Biochemist: The target is a mycothiol-dependent maleylpyruvate isomerase metal-binding domain-containing protein from Actinomycetes.

Target sequence: MVDTHSRRPVEIWPLVHAERAALATDVMHLTDEQWSTRSLCSDLSVREVLAHLTAGANLNGLRWFAGVVRCRFDFDKQVAMRLAEQLGDAPAETLDRFRRAVASKSKPPLPVIAMLGETIVHGEDIRHPLGIRHDSPIATLTRIAEYYRSTDQVVVAKTRVKGLRLVATDGPFTSGEGPLVSGRTLALIMAMTGRTRFCDELHGDGVPTLRDRSPAHDTSTPK

Starting minibinder: DDDDEEDYKSEFGDSKKSKIIYKLFKILFYKYARKLYKKAGKKVSEKTLELLAKIALALAGGQFTFHFGEKKQSIKAVIKEYM

Structural biologist: All the structures and outcomes here are computed predictions, untested by experiment.

Biochemist: What's the binding outcome of F29I+T65E?

Structural biologist: A large predicted reduction from the start, our running best. Binder Phe29 in helix 1 originally touches target Phe73, while binder Thr65 in helix 2 meets target Glu118, Val154 and Val155. The variant cannot be placed reliably. Glutamate may be repelled by target Glu118, though either edit could be responsible.

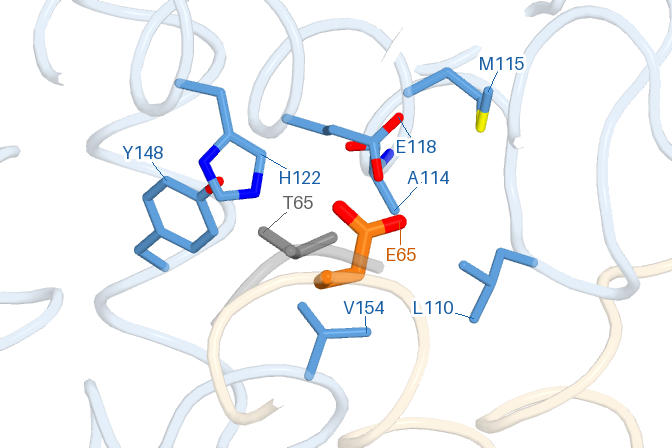
T65E, with the old side chain gray, the new one orange, and target residues including Glu118 and Val154 blue. Throughout, dashed lines are the polar contacts of just the one model drawn; the text goes by what most predictions agree on, which may be fewer bonds.

Biochemist: If we make I21V+F29Y, do we lose affinity?

Structural biologist: Yes, predicted affinity falls sharply, with no dependable pose. Binder Ile21 in helix 1 lies against target Gly61, Leu62, Trp64 and Pro109. Valine shortens that reach, while tyrosine adds a hydroxyl near target Phe73; their effects aren't separated here.

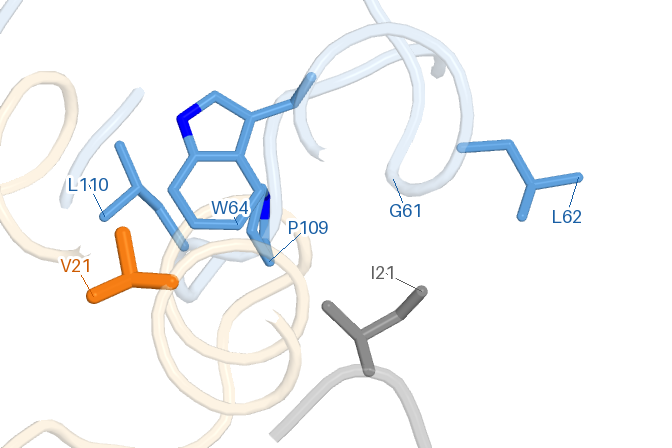
I21V, overlaid on the earlier pose, with target Gly61, Leu62, Trp64 and Pro109.

Biochemist: Assess whether F29V damages binding to the target.

Structural biologist: It does; predicted binding suffers. Binder Val29 still touches target Phe73, but probably covers it less well than an aromatic ring does. A new backbone hydrogen bond between binder Glu11 and target Leu110 doesn't compensate.

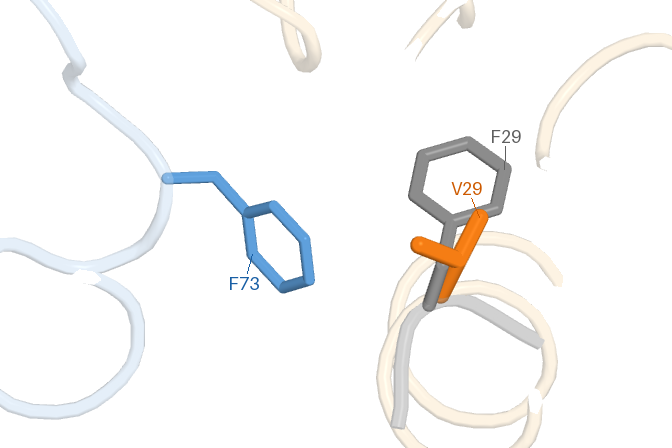
F29V beside target Phe73.

Biochemist: What's the outcome of F66M?

Structural biologist: No meaningful shift in predicted binding. In the loop after helix 2, binder Phe66 rests on target Val155, whereas methionine hydrogen-bonds through its backbone to target Arg195. The ring seems dispensable, but the edit isn't kept.

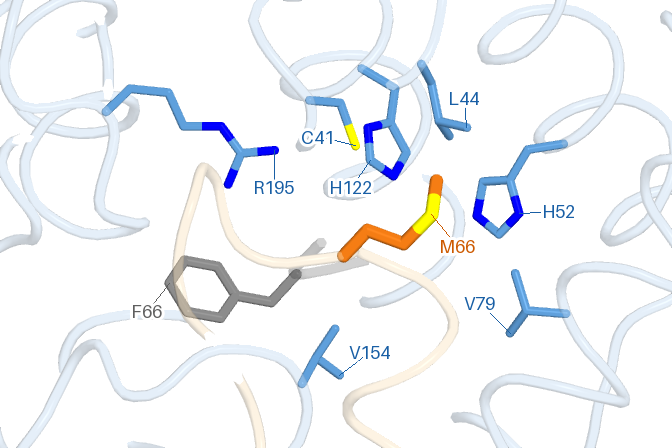
F66M with target residues including His52, His122 and Arg195.

Biochemist: If we make S10P+F12M, do we lose affinity?

Structural biologist: No, predicted affinity is kept. In the binder's opening loop, Ser10 grazes target Pro111, and Phe12 lies against target Trp64 and Pro109. Neither replacement holds a steady contact, suggesting those interactions contribute little. The start remains the running best.

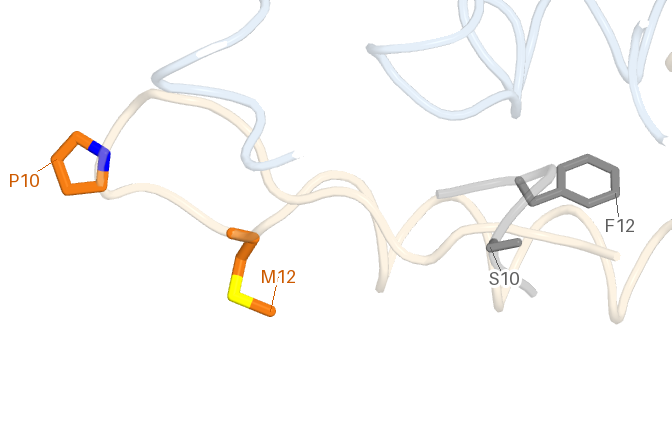
S10P+F12M, with the old binder overlaid on the new pose and no target residue near enough to draw.

Biochemist: Assess whether F25N+E70L damages binding.

Structural biologist: It does; modelled binding suffers badly, and the pose becomes uncertain. Binder Phe25 in helix 1 sits among target Trp64, Phe73 and Phe75, while the binder's loop residue Glu70 has no stable partner. Putting a small polar amide in that aromatic cluster is the likelier cause, though it isn't isolated.

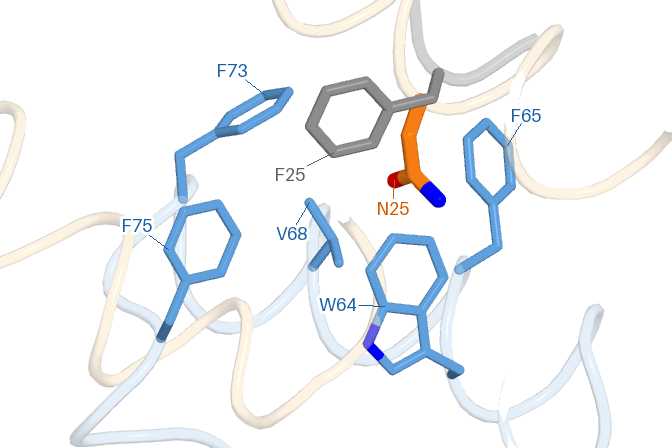
F25N, overlaid on the earlier pose, with target Trp64, Phe73 and Phe75.

Biochemist: What does L24I+A60G do to binding?

Structural biologist: A reduction is predicted. Binder position 24 touches target Phe65 with either side chain. Binder Ala60 in helix 2 fits against target Trp64 and Phe75, which glycine scarcely reaches, and binder Ile21 loses target Gly61 and Trp64. Removing the methyl may loosen both packing and helix, although L24I could contribute.

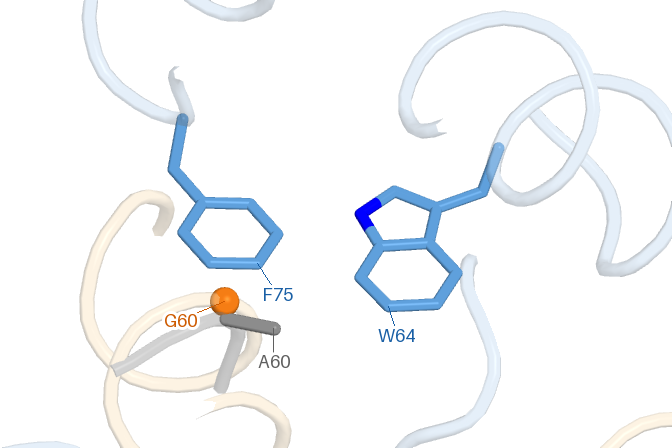
A60G beside target Trp64 and Phe75.

Biochemist: With A56M+F64N, do we lose affinity?

Structural biologist: Yes, predicted affinity falls steeply, leaving no trustworthy pose. In helix 2, binder Phe64 nestles among target His52, Leu59, Trp64, Pro108 and Leu110, its backbone hydrogen-bonding to target His52 and His122. Asparagine would probably underfill this largely nonpolar pocket. Binder Ala56 only brushes target Phe75, but methionine might also cause crowding there.

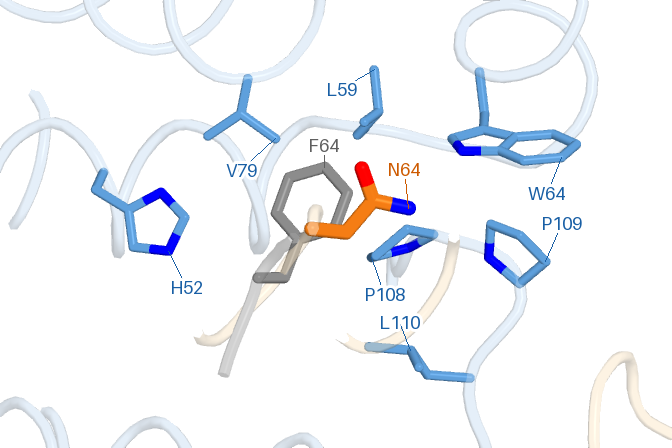
F64N among target His52, Leu59, Trp64, Pro108 and Leu110.

Biochemist: Assess whether F66L damages binding.

Structural biologist: It doesn't; predicted binding is stable. Binder residue 66 trades target Val155 for Cys41, Leu44, His52 and His122. As with methionine, the loop seems to accommodate another hydrophobic side chain without net benefit, so the running best stands.

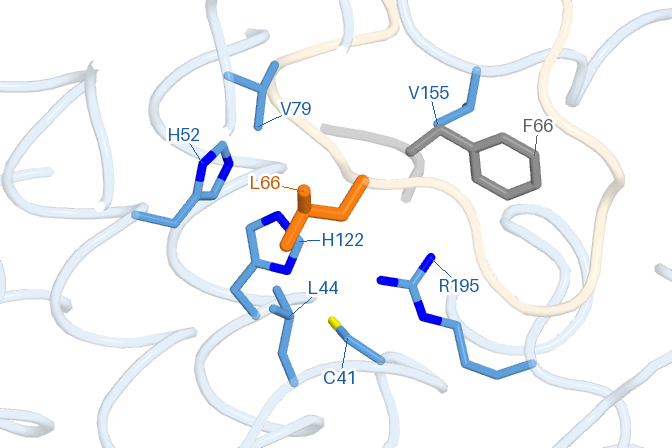
F66L with target Cys41, Leu44, His52, His122 and Val155.

Biochemist: What's the binding outcome of F29I+G62L?

Structural biologist: A predicted reduction, with a shifted pose. Binder Gly62 in helix 2 skims target Gln153 and Val154; leucine makes a backbone hydrogen bond with Gln153 and touches target Val155. Binder Ile29 retains target Phe73, but binder Phe25 loses it. Either edit could be responsible. Since isoleucine permits a pose here, T65E looks more suspect in the first variant.

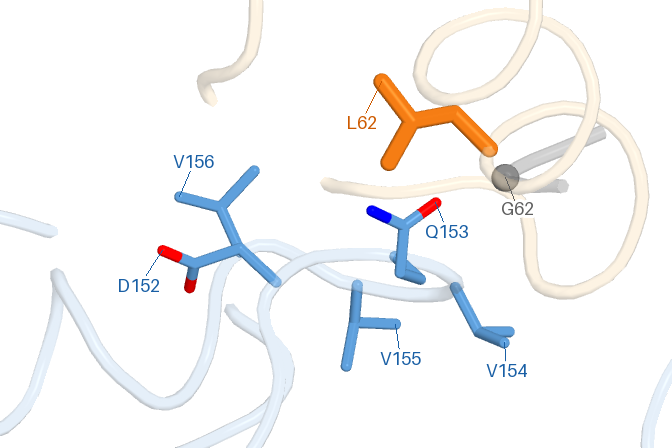
G62L beside target Gln153, Val154 and Val155.

Biochemist: If we make F29Y alone, do we lose affinity?

Structural biologist: Yes, predicted affinity falls greatly, and no reliable pose emerges. The only addition is a hydroxyl on the ring that meets target Phe73, so perhaps there is no room or hydrogen-bond partner for it. This edit could by itself account for the I21V+F29Y result.

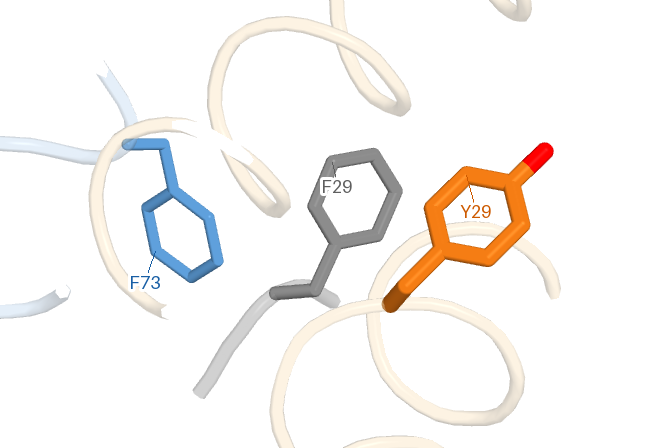
F29Y, overlaid on the earlier pose, with target Phe73.

Biochemist: Assess whether G61L damages binding.

Structural biologist: It doesn't; predicted binding improves greatly, and this becomes the running best. Binder Gly61 in helix 2 has only glancing contact with target Leu110, Gln153 and Val154. Leucine settles against target Trp64, Pro109 and Leu110, plausibly filling a hydrophobic gap while steadying the helix. The pose shifts: binder Tyr22 now touches target Pro109 and hydrogen-bonds to its backbone, binder Phe25 gains target Phe65, and binder Phe12 leaves target Pro109.

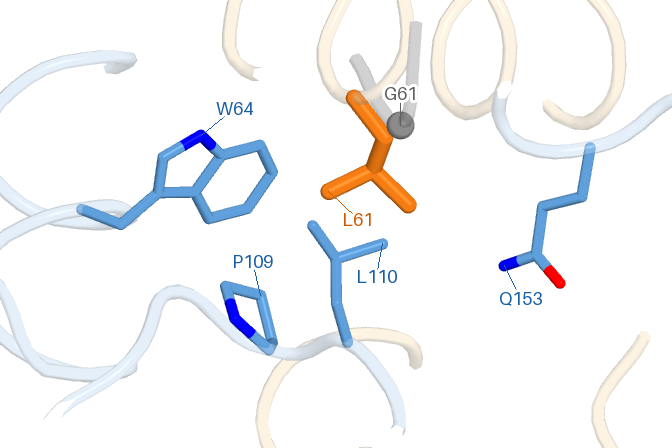
G61L with target Trp64, Pro109, Leu110 and Gln153.

Biochemist: What's the outcome of adding E70M?

Structural biologist: No meaningful predicted shift from the G61L design. There, binder Glu70 touches target Pro215; methionine merely brushes target Val154. Binder Thr65 gains a backbone hydrogen bond to target His52, and binder Phe66 meets target His122, but these bring no clear advantage, and the edit is left behind.

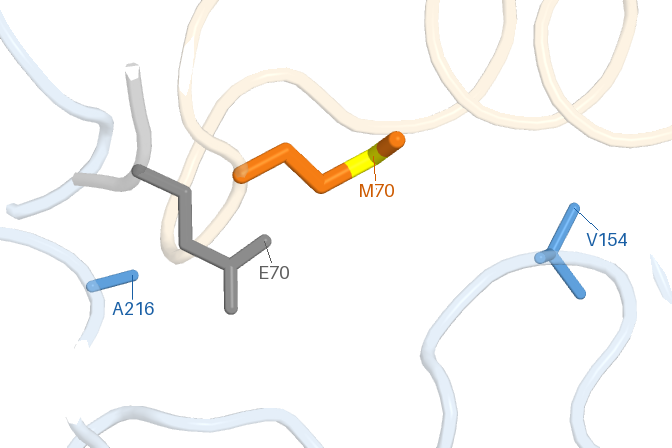
E70M with target Val154 and Ala216, the old binder overlaid on the new pose.

Biochemist: If we make E5D+H67Q, do we lose affinity?

Structural biologist: No, predicted affinity holds, although the pose moves. Binder position 5 has no lasting target contact either way. The binder's loop residue His67 lightly touches target Cys41, His52, Val79 and His122, and glutamine is similarly loose against target His122 and Arg195. Neither edit carries forward.

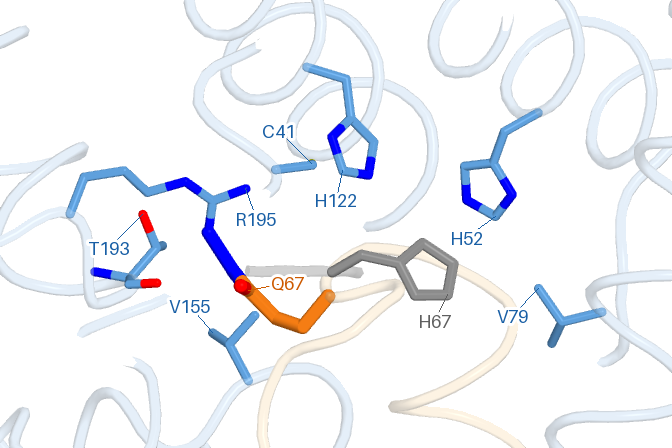
H67Q with target Cys41, His52, His122 and Arg195.

Biochemist: Assess whether D14V+H67P damages binding.

Structural biologist: It doesn't; predicted binding improves, and both edits join G61L in the running best. Where histidine sits loosely, binder Pro67 tucks against target Cys41, Leu44, His52 and His122, with a backbone hydrogen bond to target Ser42. Binder loop residue 14 only swaps a faint contact with target Pro9 for one with Pro111. In the shifted pose, binder Glu11 gains target Ile12 and a salt bridge to Arg143, binder Phe12 meets target Glu146, and binder Phe64 loses target Val79. Proline's compact ring may fit and stiffen the loop, but the credit belongs to the pair.

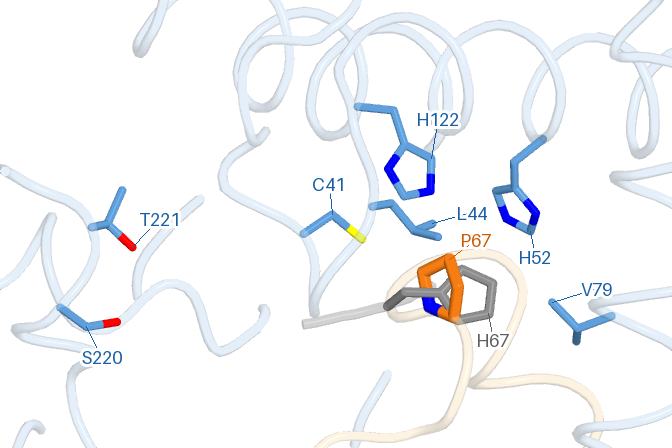
H67P among target Cys41, Leu44, His52 and His122.

Biochemist: What's the binding outcome of E6D+F68P?

Structural biologist: A predicted reduction. Binder position 6 has no steady partner before or after. The binder's loop residue Phe68 spans target Leu44, Asp76, Val79 and Ala80, while proline meets target Leu40 and Arg195 instead. Binder Thr65 gains target Val121 but loses Thr193 and its hydrogen bonds to Glu118. A second consecutive proline may redirect the loop as well as remove aromatic packing.

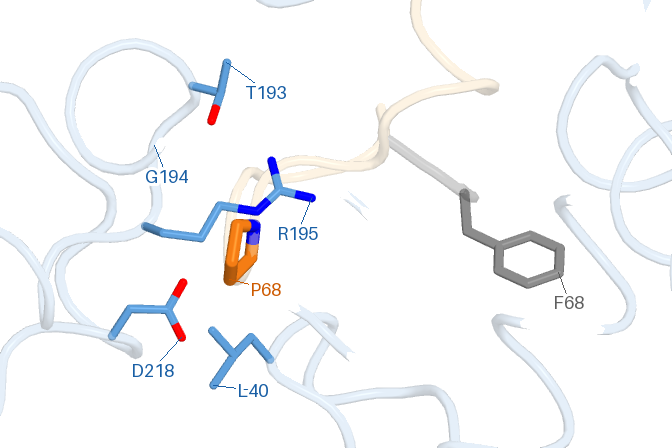
F68P with target Leu40, Thr193 and Arg195, the old binder overlaid on the new pose.

Biochemist: Does D3Q+F29Q cost us affinity?

Structural biologist: Yes, predicted affinity falls heavily, and the binder has no convincing placement. Binder Asp3 has no stable target contact to lose, so suspicion rests on replacing the ring against target Phe73 with a polar amide. That fits the other substitutions of binder Phe29.

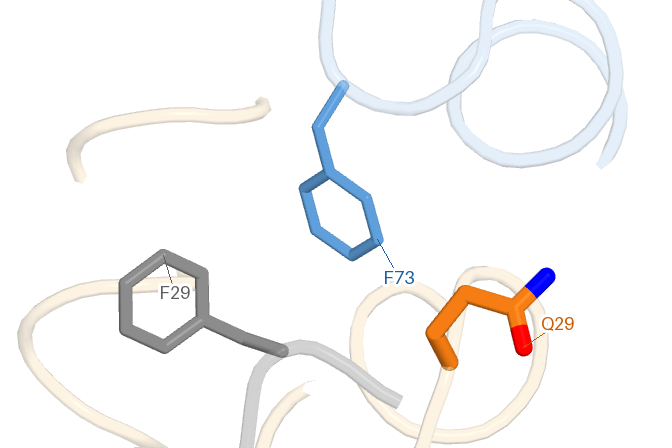
F29Q, overlaid on the earlier pose, with target Phe73.

Biochemist: Assess whether F12M+T65Q damages binding.

Structural biologist: It doesn't; predicted binding is stable, and the running best stays. Binder Thr65 hydrogen-bonds to target Glu118 and, through its backbone, also to His122 and Arg195. Glutamine bonds to target Tyr148 and Arg195 and lies against Val121, Val154 and Val155. Binder residue 12 keeps target Ile113 but exchanges Glu146 and Tyr147 for Ile12, while binder Glu11 trades its salt bridge for hydrogen bonds to the target backbone. Gains and losses may cancel.

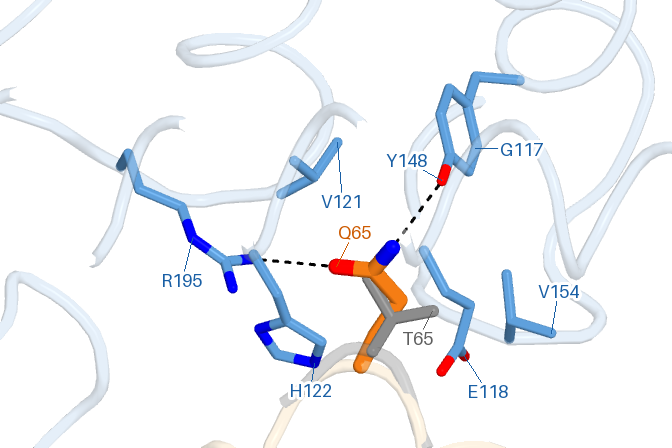
T65Q with target Glu118, Val121, Tyr148 and Arg195.

Biochemist: Which design is best overall?

Structural biologist: The one carrying D14V+G61L+H67P, with a confidently modelled interface and far better predicted binding than the start.

Final sequence: DDDDEEDYKSEFGVSKKSKIIYKLFKILFYKYARKLYKKAGKKVSEKTLELLAKIALALALGQFTFPFGEKKQSIKAVIKEYM

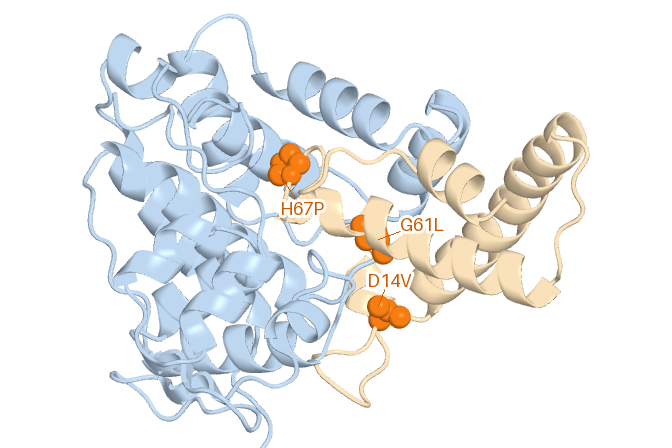
The whole final complex, with the target pale blue, the binder pale orange, and side chains that differ from the start as orange spheres.

Biochemist: So what does this target want from a binder?

Structural biologist: The predictions favor close hydrophobic packing over target Trp64, Phe65, Phe73, Phe75, Pro109 and Leu110. Binder helix 1 supplies Ile21, Phe25 and Phe29, and helix 2 supplies Ala60, Leu61 and Phe64. Single edits give the clearest evidence: leucine over glycine at 61, and phenylalanine over valine or tyrosine at 29. Support for the others comes from contacts and paired edits.

Further along the binder, they favor a neutral polar residue at 65, near target Glu118 and Arg195; proline at 67, against target Cys41, Leu44, His52 and His122; and phenylalanine at 68, against target Leu44 and Val79. These preferences also rest on paired edits. Binder positions 12 and 70 tolerate methionine, and 66 accepts methionine or leucine.

The predictions argue against replacing binder Phe29 and, more tentatively, against asparagine at 25 or 64, glycine at 60, a negative charge at 65 and proline at 68.